# Reading a nanobody interface with a DUF5615 protein

The target is a DUF5615 domain-containing protein from Alphaproteobacteria: MPKAATKLYLFLDNNVPDSIGRYLQRQGHSVQRQRFYIPADSPDPVVAMTALQARRILITQDKDFNSQRFQQDRFATLSRISLSGASVTLLPALKEHLALIEFKWSHGLQTKALRMIAFVKVGNVRFKA

The starting binder is a nanobody: EVQLVESGGGLVQPGGSLRLSCAASGFTVSSYLMSWVRQAPGKGLEWIGRISPLGFTFYNPSLKSLVTISRDNSKNTLYLQMNSLRAEDTATYYCARLDDTGFPEDFSETYYWGQGTTVTVSS

Folding the sequences together gives this model.
Amino acid sequence: MPKAATKLYLFLDNNVPDSIGRYLQRQGHSVQRQRFYIPADSPDPVVAMTALQARRILITQDKDFNSQRFQQDRFATLSRISLSGASVTLLPALKEHLALIEFKWSHGLQTKALRMIAFVKVGNVRFKA
Amino acid sequence: EVQLVESGGGLVQPGGSLRLSCAASGFTVSSYLMSWVRQAPGKGLEWIGRISPLGFTFYNPSLKSLVTISRDNSKNTLYLQMNSLRAEDTATYYCARLDDTGFPEDFSETYYWGQGTTVTVSS
Repeated sequence: MPKAATKLYLFLDNNVPDSIGRYLQRQGHSVQRQRFYIPADSPDPVVAMTALQARRILITQDKDFNSQRFQQDRFATLSRISLSGASVTLLPALKEHLALIEFKWSHGLQTKALRMIAFVKVGNVRFKA
Repeated sequence: EVQLVESGGGLVQPGGSLRLSCAASGFTVSSYLMSWVRQAPGKGLEWIGRISPLGFTFYNPSLKSLVTISRDNSKNTLYLQMNSLRAEDTATYYCARLDDTGFPEDFSETYYWGQGTTVTVSS
């Protein structure tokens, strides 16, 4: 697949390592980090709404965003990239799959998808509508 | 054209208070991360604090009890209130607008800076 020249607009929750933010910025993406915009200990619904209002993809390690409340109503259009695995593996896993994530995002824009949800770990990426 | 003009600096006695202003033009202050930064003579830049578009304020822990950042959106102006001033607070004070940067603490990113206003704390 040819690489799509798609800029991602990302909101990183407080528990995502800064190295991930720096990598994404070096790849040409727009990065916001939670602690510069809202308190570091903000509840998950506030984090999700902040990312939504900023029109950004939420990057998180928190499995709570898989819960039903974040699949419906005001959160039904929340896009996110969920990272899992040991802390030292998070950046390698993202590097491994970023090109496919960029392609999926670009394709979703062309087909007017409501959102993208990506689940990322070493050796595996999967998407959910 | 984006412009930031700081004012309100001057000579103040130790223990005194001062409010600095930053008048912005060419953009809306409530649409950006806005910061106050200072530079003491012969020293590097020191971050004081910032205010987010939603109005949350964040401060350098060593200065938190001494400073308050606020803004007046009707005047498109950012403020820094400083209290209990000491000789070590002598510095040039800058306001800055932070564009699309994930790492504002680096000072190597795209900032729009004002020219600064000088505060001298001396008896």

The site combines the target's helical residues Gly21, Arg22, Gln25, Phe36 and Tyr37, strand residues Ser30, Val31 and Arg33, and loop residues Lys7, Ile38 and Pro39, along with a few neighbours. The nanobody meets it with its binding loops, CDR1, CDR2 and CDR3. Numbering is sequential along each chain and follows no antibody scheme. All structures and binding outcomes here are computed, not measured.

## 1. T101S

Q: Thr101, in the binder's CDR3, grazes target Gln25 and Val31. Does T101S leave predicted binding unchanged?

A: No, predicted binding rises, and the change is kept. The backbone of Ser101 hydrogen-bonds to target Gln25, perhaps because losing a methyl group lets the loop settle closer.

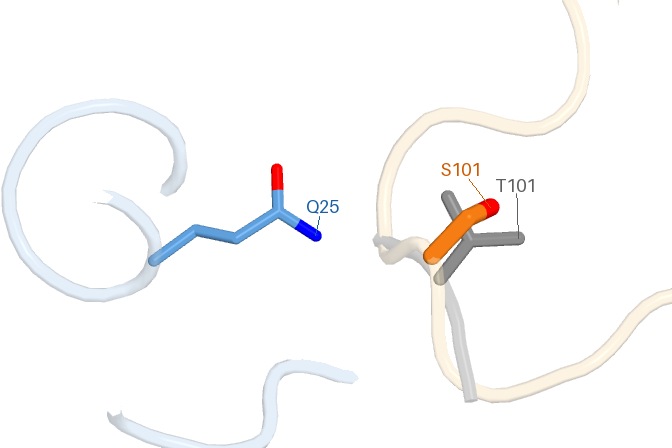
T101S beside target Gln25, with the old side chain gray, the new one orange and the target blue. Throughout, dashed lines are the polar contacts of just the one model drawn; a bond that most other predictions lack is treated as absent in the text.

## 2. P104T

Q: CDR3's Pro104 rests against target Phe36. Does P104T outperform the best design so far?

A: No, it is predicted to bind far worse and is dropped. No reliable pose emerges. Proline's ring may both shape the loop and supply a nonpolar contact.

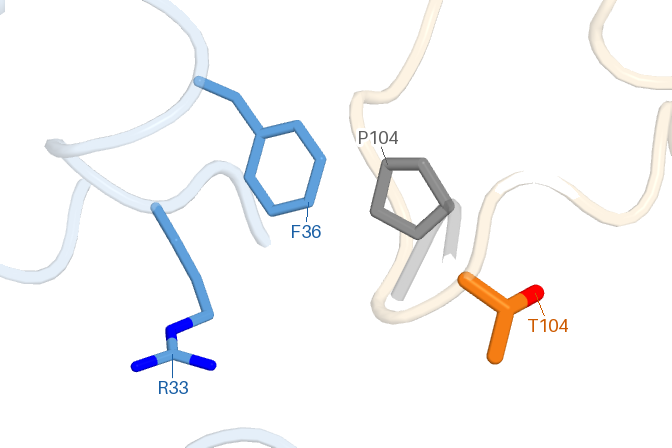
P104T with target Arg33 and Phe36.

## 3. F56L

Q: CDR2's Phe56 lies against target Ile38 and Pro39. Is the effect of F56L on modelled affinity positive, negative or null?

A: Strongly negative, so Phe56 stays. The candidate cannot be placed with confidence. Leucine is also hydrophobic, but may cover this patch less well than a broad ring.

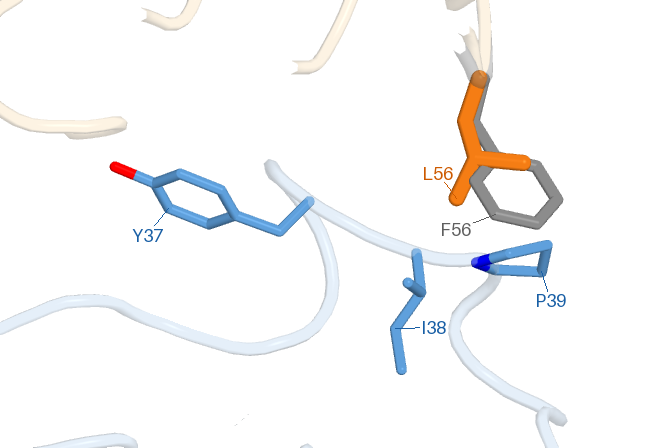
F56L laid onto the earlier pose, with target Tyr37, Ile38 and Pro39.

## 4. G102W and P104M

Q: In CDR3, the Gly102 backbone hydrogen-bonds to target Arg33, and Pro104 contacts target Phe36. With G102W and P104M, is predicted binding increased, decreased or unchanged?

A: Greatly decreased, and neither is kept. The pose is uncertain. Added bulk or an altered loop shape could be responsible.

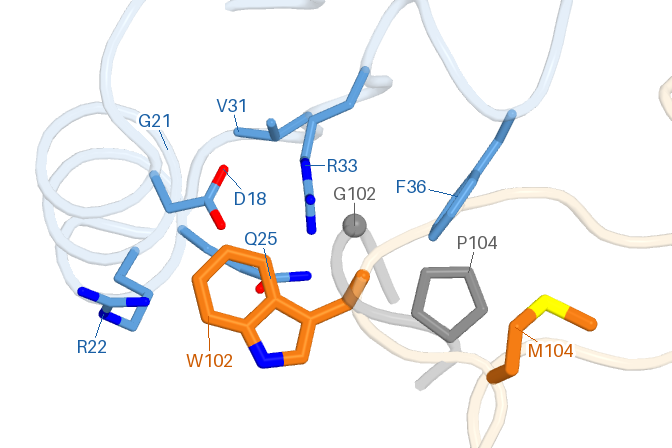
G102W and P104M near target Gln25, Arg33 and Phe36.

## 5. R50F and F103R

Q: CDR2's Arg50 leans on target Phe36, while CDR3's Phe103 covers target Asp18, Gly21, Arg22 and Arg33. Are R50F and F103R likely to harm binding?

A: Yes, severe harm is predicted, and both are discarded. There is no dependable pose. An arginine at 103 might be repelled by the target's arginines, though R50F could also contribute.

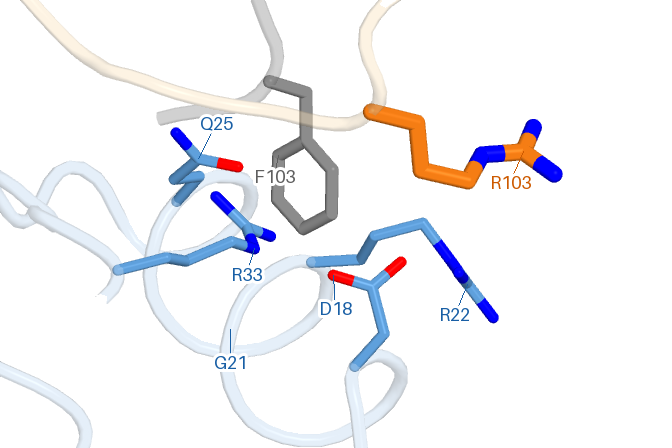
F103R among target Asp18, Arg22 and Arg33.

## 6. S52A and F107L

Q: CDR2's Ser52 touches target Tyr37 and hydrogen-bonds to its backbone, while CDR3's Phe107 has no lasting target contact. Do S52A and F107L leave binding unchanged?

A: No, computed binding improves, and both are carried forward. Ala52 still meets target Tyr37, without the hydrogen bond, and Leu107 makes no lasting contact either. That bond appears dispensable, but the contacts do not explain the gain.

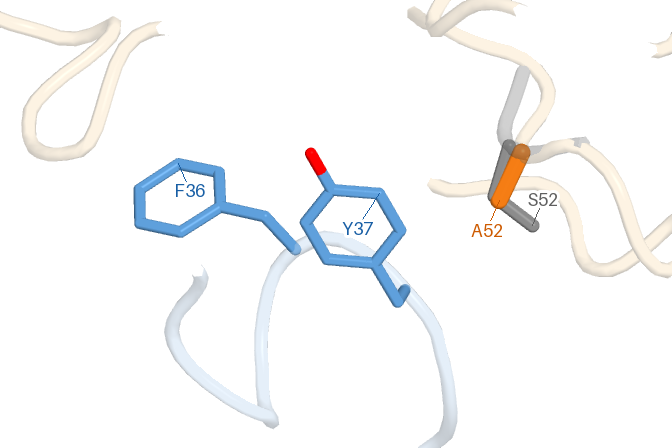
S52A beside target Phe36 and Tyr37.

## 7. F56I and D100Q

Q: Binder Phe56 covers target Ile38 and Pro39. CDR3's Asp100 hydrogen-bonds to target Ser30 and forms a salt bridge with target Arg56. Does a candidate with F56I and D100Q beat the best design so far?

A: No, its predicted binding is much weaker, and it is set aside. Ile56 reaches only target Ile38, and Gln100 merely brushes target Lys7 and Ser30. New polar contacts elsewhere in CDR3 apparently cannot offset the lost packing and charge pairing.

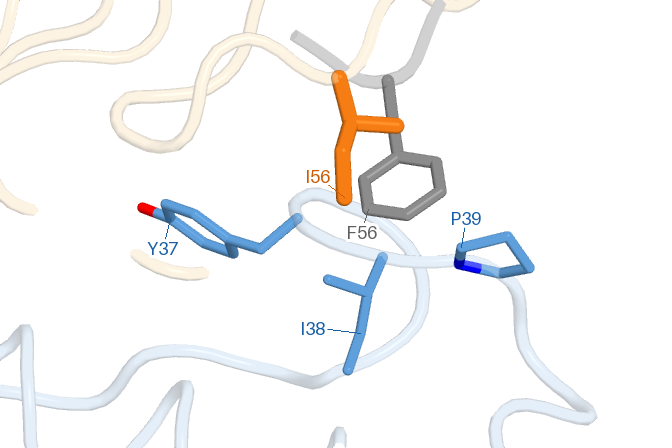
F56I with target Tyr37, Ile38 and Pro39.

## 8. L33I

Q: CDR1's Leu33 sits against target Phe36 and Tyr37. Is the expected effect of L33I on affinity positive, negative or null?

A: Negative, so Leu33 remains. Ile33 touches the same residues, leaving the loss unexplained by contacts. Branching nearer the backbone may fit these rings less comfortably.

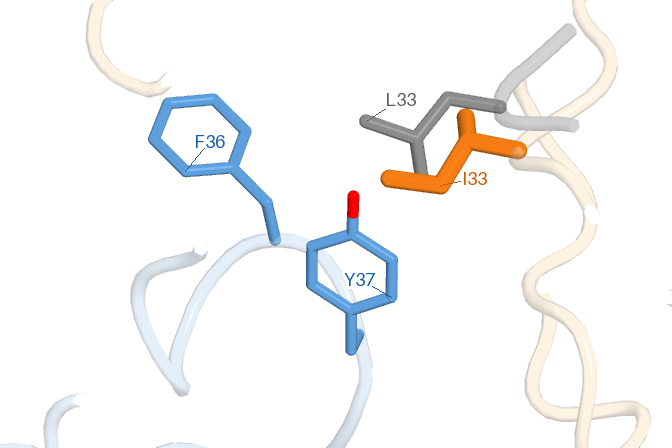
L33I against target Phe36 and Tyr37.

## 9. L107F and T110S

Q: Neither Leu107 nor Thr110, both in CDR3, consistently touches the target. Do L107F, which restores the starting residue, and T110S increase binding, decrease it or leave it alone?

A: Predicted binding increases greatly, making this the best design so far. Neither new residue holds a target contact, but others shift. Binder Ser101 gains a hydrogen bond to target Lys7, and binder Phe103 reaches target Val31. Binder Asp100 now bonds to target Ser30 through its own backbone and loses its bridge to target Arg56, while binder Gly102 releases target Arg33. The pair may reshape CDR3 indirectly, and neither change can take sole credit.

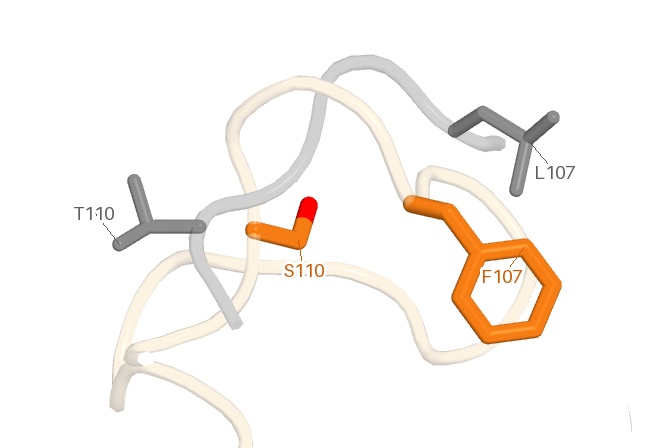
L107F and T110S, with no target residue near enough to draw.

## 10. D99T and F103D

Q: CDR3's Asp99 has no stable target contact, whereas Phe103 nestles among target Gly21, Arg22, Gln25, Val31 and Arg33. Are D99T and F103D likely to be harmful?

A: Yes, modelled binding falls, and neither is adopted. Thr99 still lacks a stable contact, and Asp103 only skims target Arg33. Binder Ser101 loses its hydrogen bonds, and binder Glu105 trades its bridge to target Arg33 for contact with target Phe36. A complementary charge may be a poor substitute for the ring's packing.

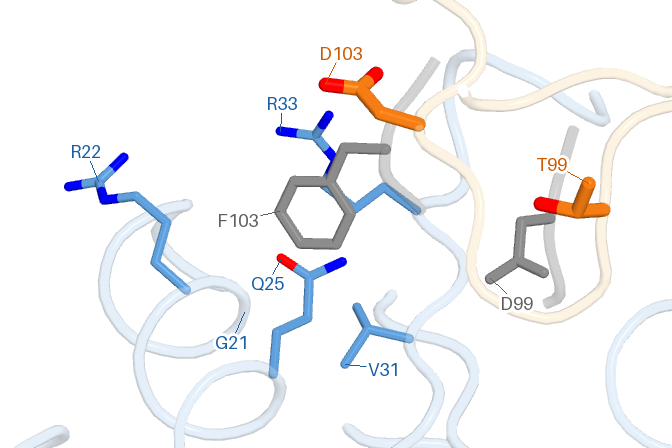
F103D and D99T, with target Arg22, Gln25 and Arg33.

## 11. F56S and F58L

Q: In CDR2, Phe56 meets target Ile38 and Pro39, and Phe58 meets target Phe36, Tyr37 and Ile38. Is binding the same after F56S and F58L?

A: No, predicted binding drops sharply, so both rings stay. No trustworthy pose results. Smaller side chains probably leave this hydrophobic stretch poorly covered.

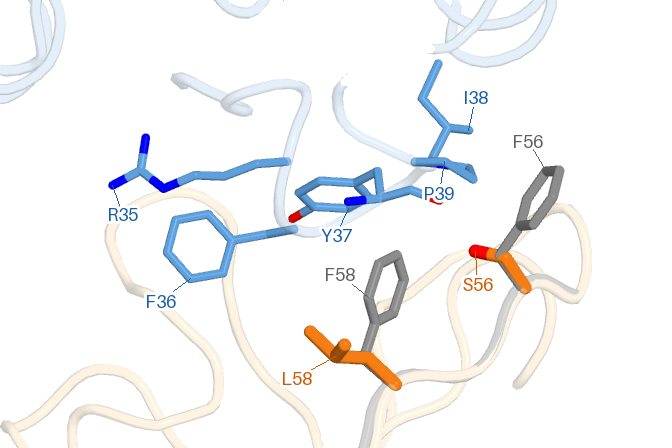
F56S and F58L laid onto the earlier pose, along target Arg35 to Pro39.

## 12. F103S and E105D

Q: Binder Phe103 spans the target's helix and strand around Gln25 and Val31. CDR3's Glu105 forms salt bridges with target Arg22 and Arg33. Do F103S and E105D improve on the best design so far?

A: No, the candidate falls far behind in computed binding and is dropped. Both new residues only graze target Phe36, and binder Ser101 loses its bond to target Lys7. Lost packing and lost salt bridges could each matter.

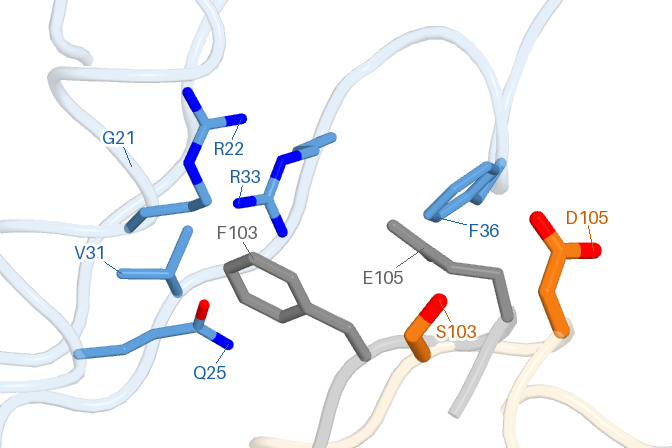
F103S and E105D near target Arg22, Arg33 and Phe36.

## 13. P104F and E105Y

Q: Binder Pro104 touches target Phe36, and binder Glu105 pairs with target Arg22 and Arg33. Do P104F and E105Y have a positive, negative or null effect on predicted affinity?

A: Strongly negative, and neither is retained. Neither new ring keeps hold of the target, and binder Asp100 and Ser101 rearrange their contacts. The loop plausibly loses both its shape and a useful charge.

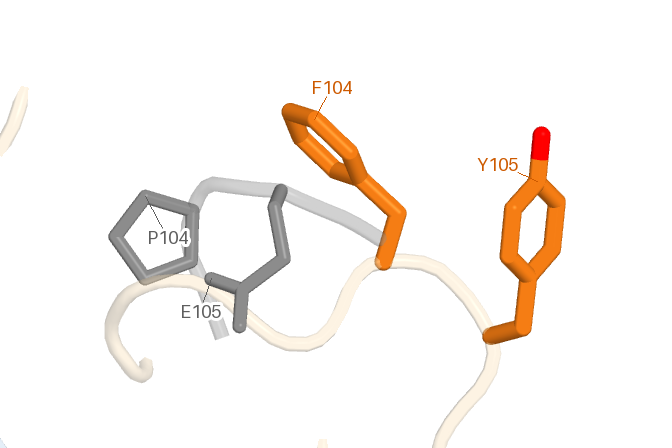
P104F and E105Y, with the old binder laid onto the new pose and no target residue near enough to draw.

## 14. L54D and E105D

Q: CDR2's Leu54 rests on target Thr50, and binder Glu105 bridges target Arg22 and Arg33. After L54D and E105D, is modelled binding higher, lower or unchanged?

A: Much lower, so both are rejected. The pose is unresolved. A charge at a packing position, a shorter acid at 105, or both may be at fault.

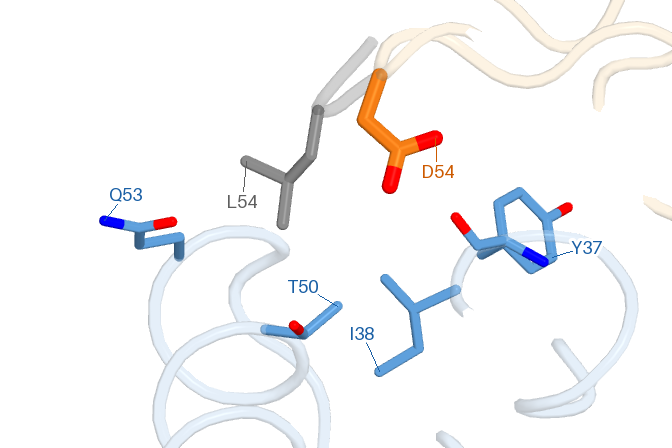
L54D with target Tyr37, Ile38, Thr50 and Gln53.

## 15. E105D

Q: Binder Glu105 reaches target Arg22 and Arg33 with its carboxylate. Is E105D alone likely to hurt binding?

A: Yes, a large loss is predicted, and Glu105 stays. Asp105 holds no lasting target contact, and neighbouring CDR3 contacts reshuffle. Aspartate has the same charge but is one methylene shorter, which suggests that reach matters here.

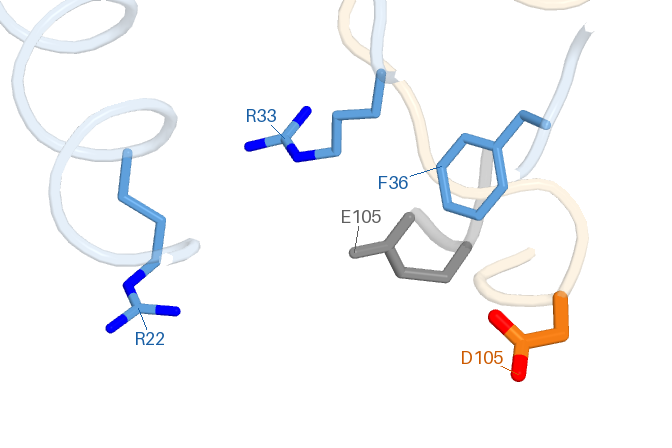
E105D with target Arg22, Arg33 and Phe36.

## 16. R50W and D100R

Q: Binder Arg50 lies against target Phe36 and hydrogen-bonds to its backbone, while the backbone of binder Asp100 bonds to target Ser30. Do R50W and D100R leave binding unchanged?

A: No, expected binding falls steeply, and neither is kept. With no reliable pose, the cause is uncertain. Tryptophan may crowd the site, or arginine may be repelled by target Lys7 and Arg56.

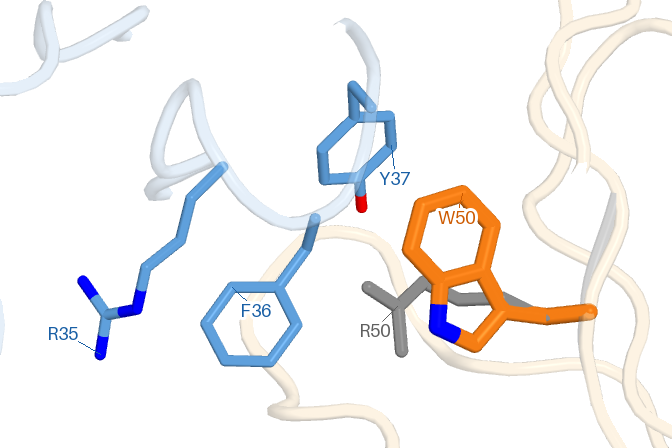
R50W laid onto the earlier pose, with target Arg35, Phe36 and Tyr37.

## 17. F58L and S101H

Q: Binder Phe58 covers target Phe36, Tyr37 and Ile38, and binder Ser101 hydrogen-bonds to target Lys7 and Gln25. Does a candidate with F58L and S101H outperform the best design so far?

A: No, it is predicted to bind far more weakly and is discarded. Its placement is uncertain. Reduced aromatic surface at 58 or extra bulk at 101 could explain the loss.

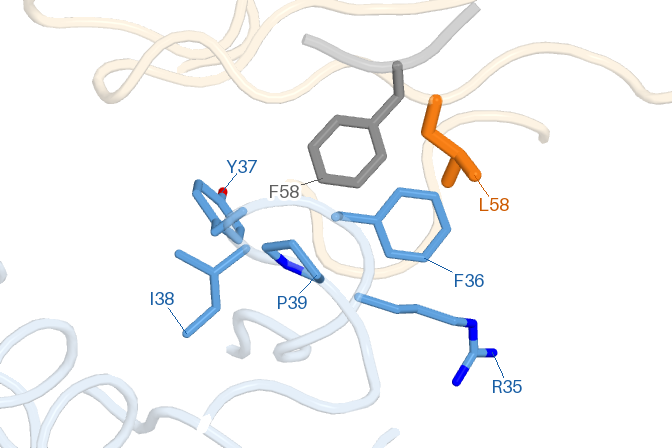
F58L beside target Phe36, Tyr37 and Ile38.

## What this target wants

The best design overall carries S52A, T101S and T110S, and is predicted to bind far better than the start: EVQLVESGGGLVQPGGSLRLSCAASGFTVSSYLMSWVRQAPGKGLEWIGRIAPLGFTFYNPSLKSLVTISRDNSKNTLYLQMNSLRAEDTATYYCARLDDSGFPEDFSESYYWGQGTTVTVSS

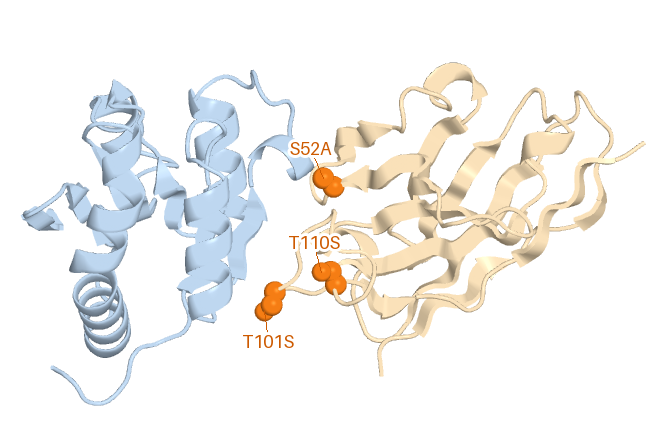
The final complex, with the target pale blue, the binder pale orange and side chains that differ from the start as orange spheres.

Along the target's stretch from Phe36 to Pro39, the predictions favor hydrophobic cover from the binder: aromatic Phe56 and Phe58, Leu33, small Ala52, and Pro53 and Pro104. Binder Arg50 adds a hydrogen bond to the target backbone there, and binder Leu54 meets target Thr50.

Around target Arg22 and Arg33, they favor a CDR3 with aromatic Phe103, the long acid Glu105, and Asp106 pairing with target Arg22. Small, polar Ser101 suits target Lys7 and Gln25. Binder Phe107 and Ser110 are favored as a pair despite lacking stable target contacts.

The predictions argue against shortening binder Glu105, replacing Pro104, trading Phe56 for an aliphatic side chain, or putting isoleucine at 33. Less directly, since the evidence comes from paired changes, they also disfavor removing the rings at 58 and 103, placing an aromatic residue at 50, or adding bulk at 100 to 102.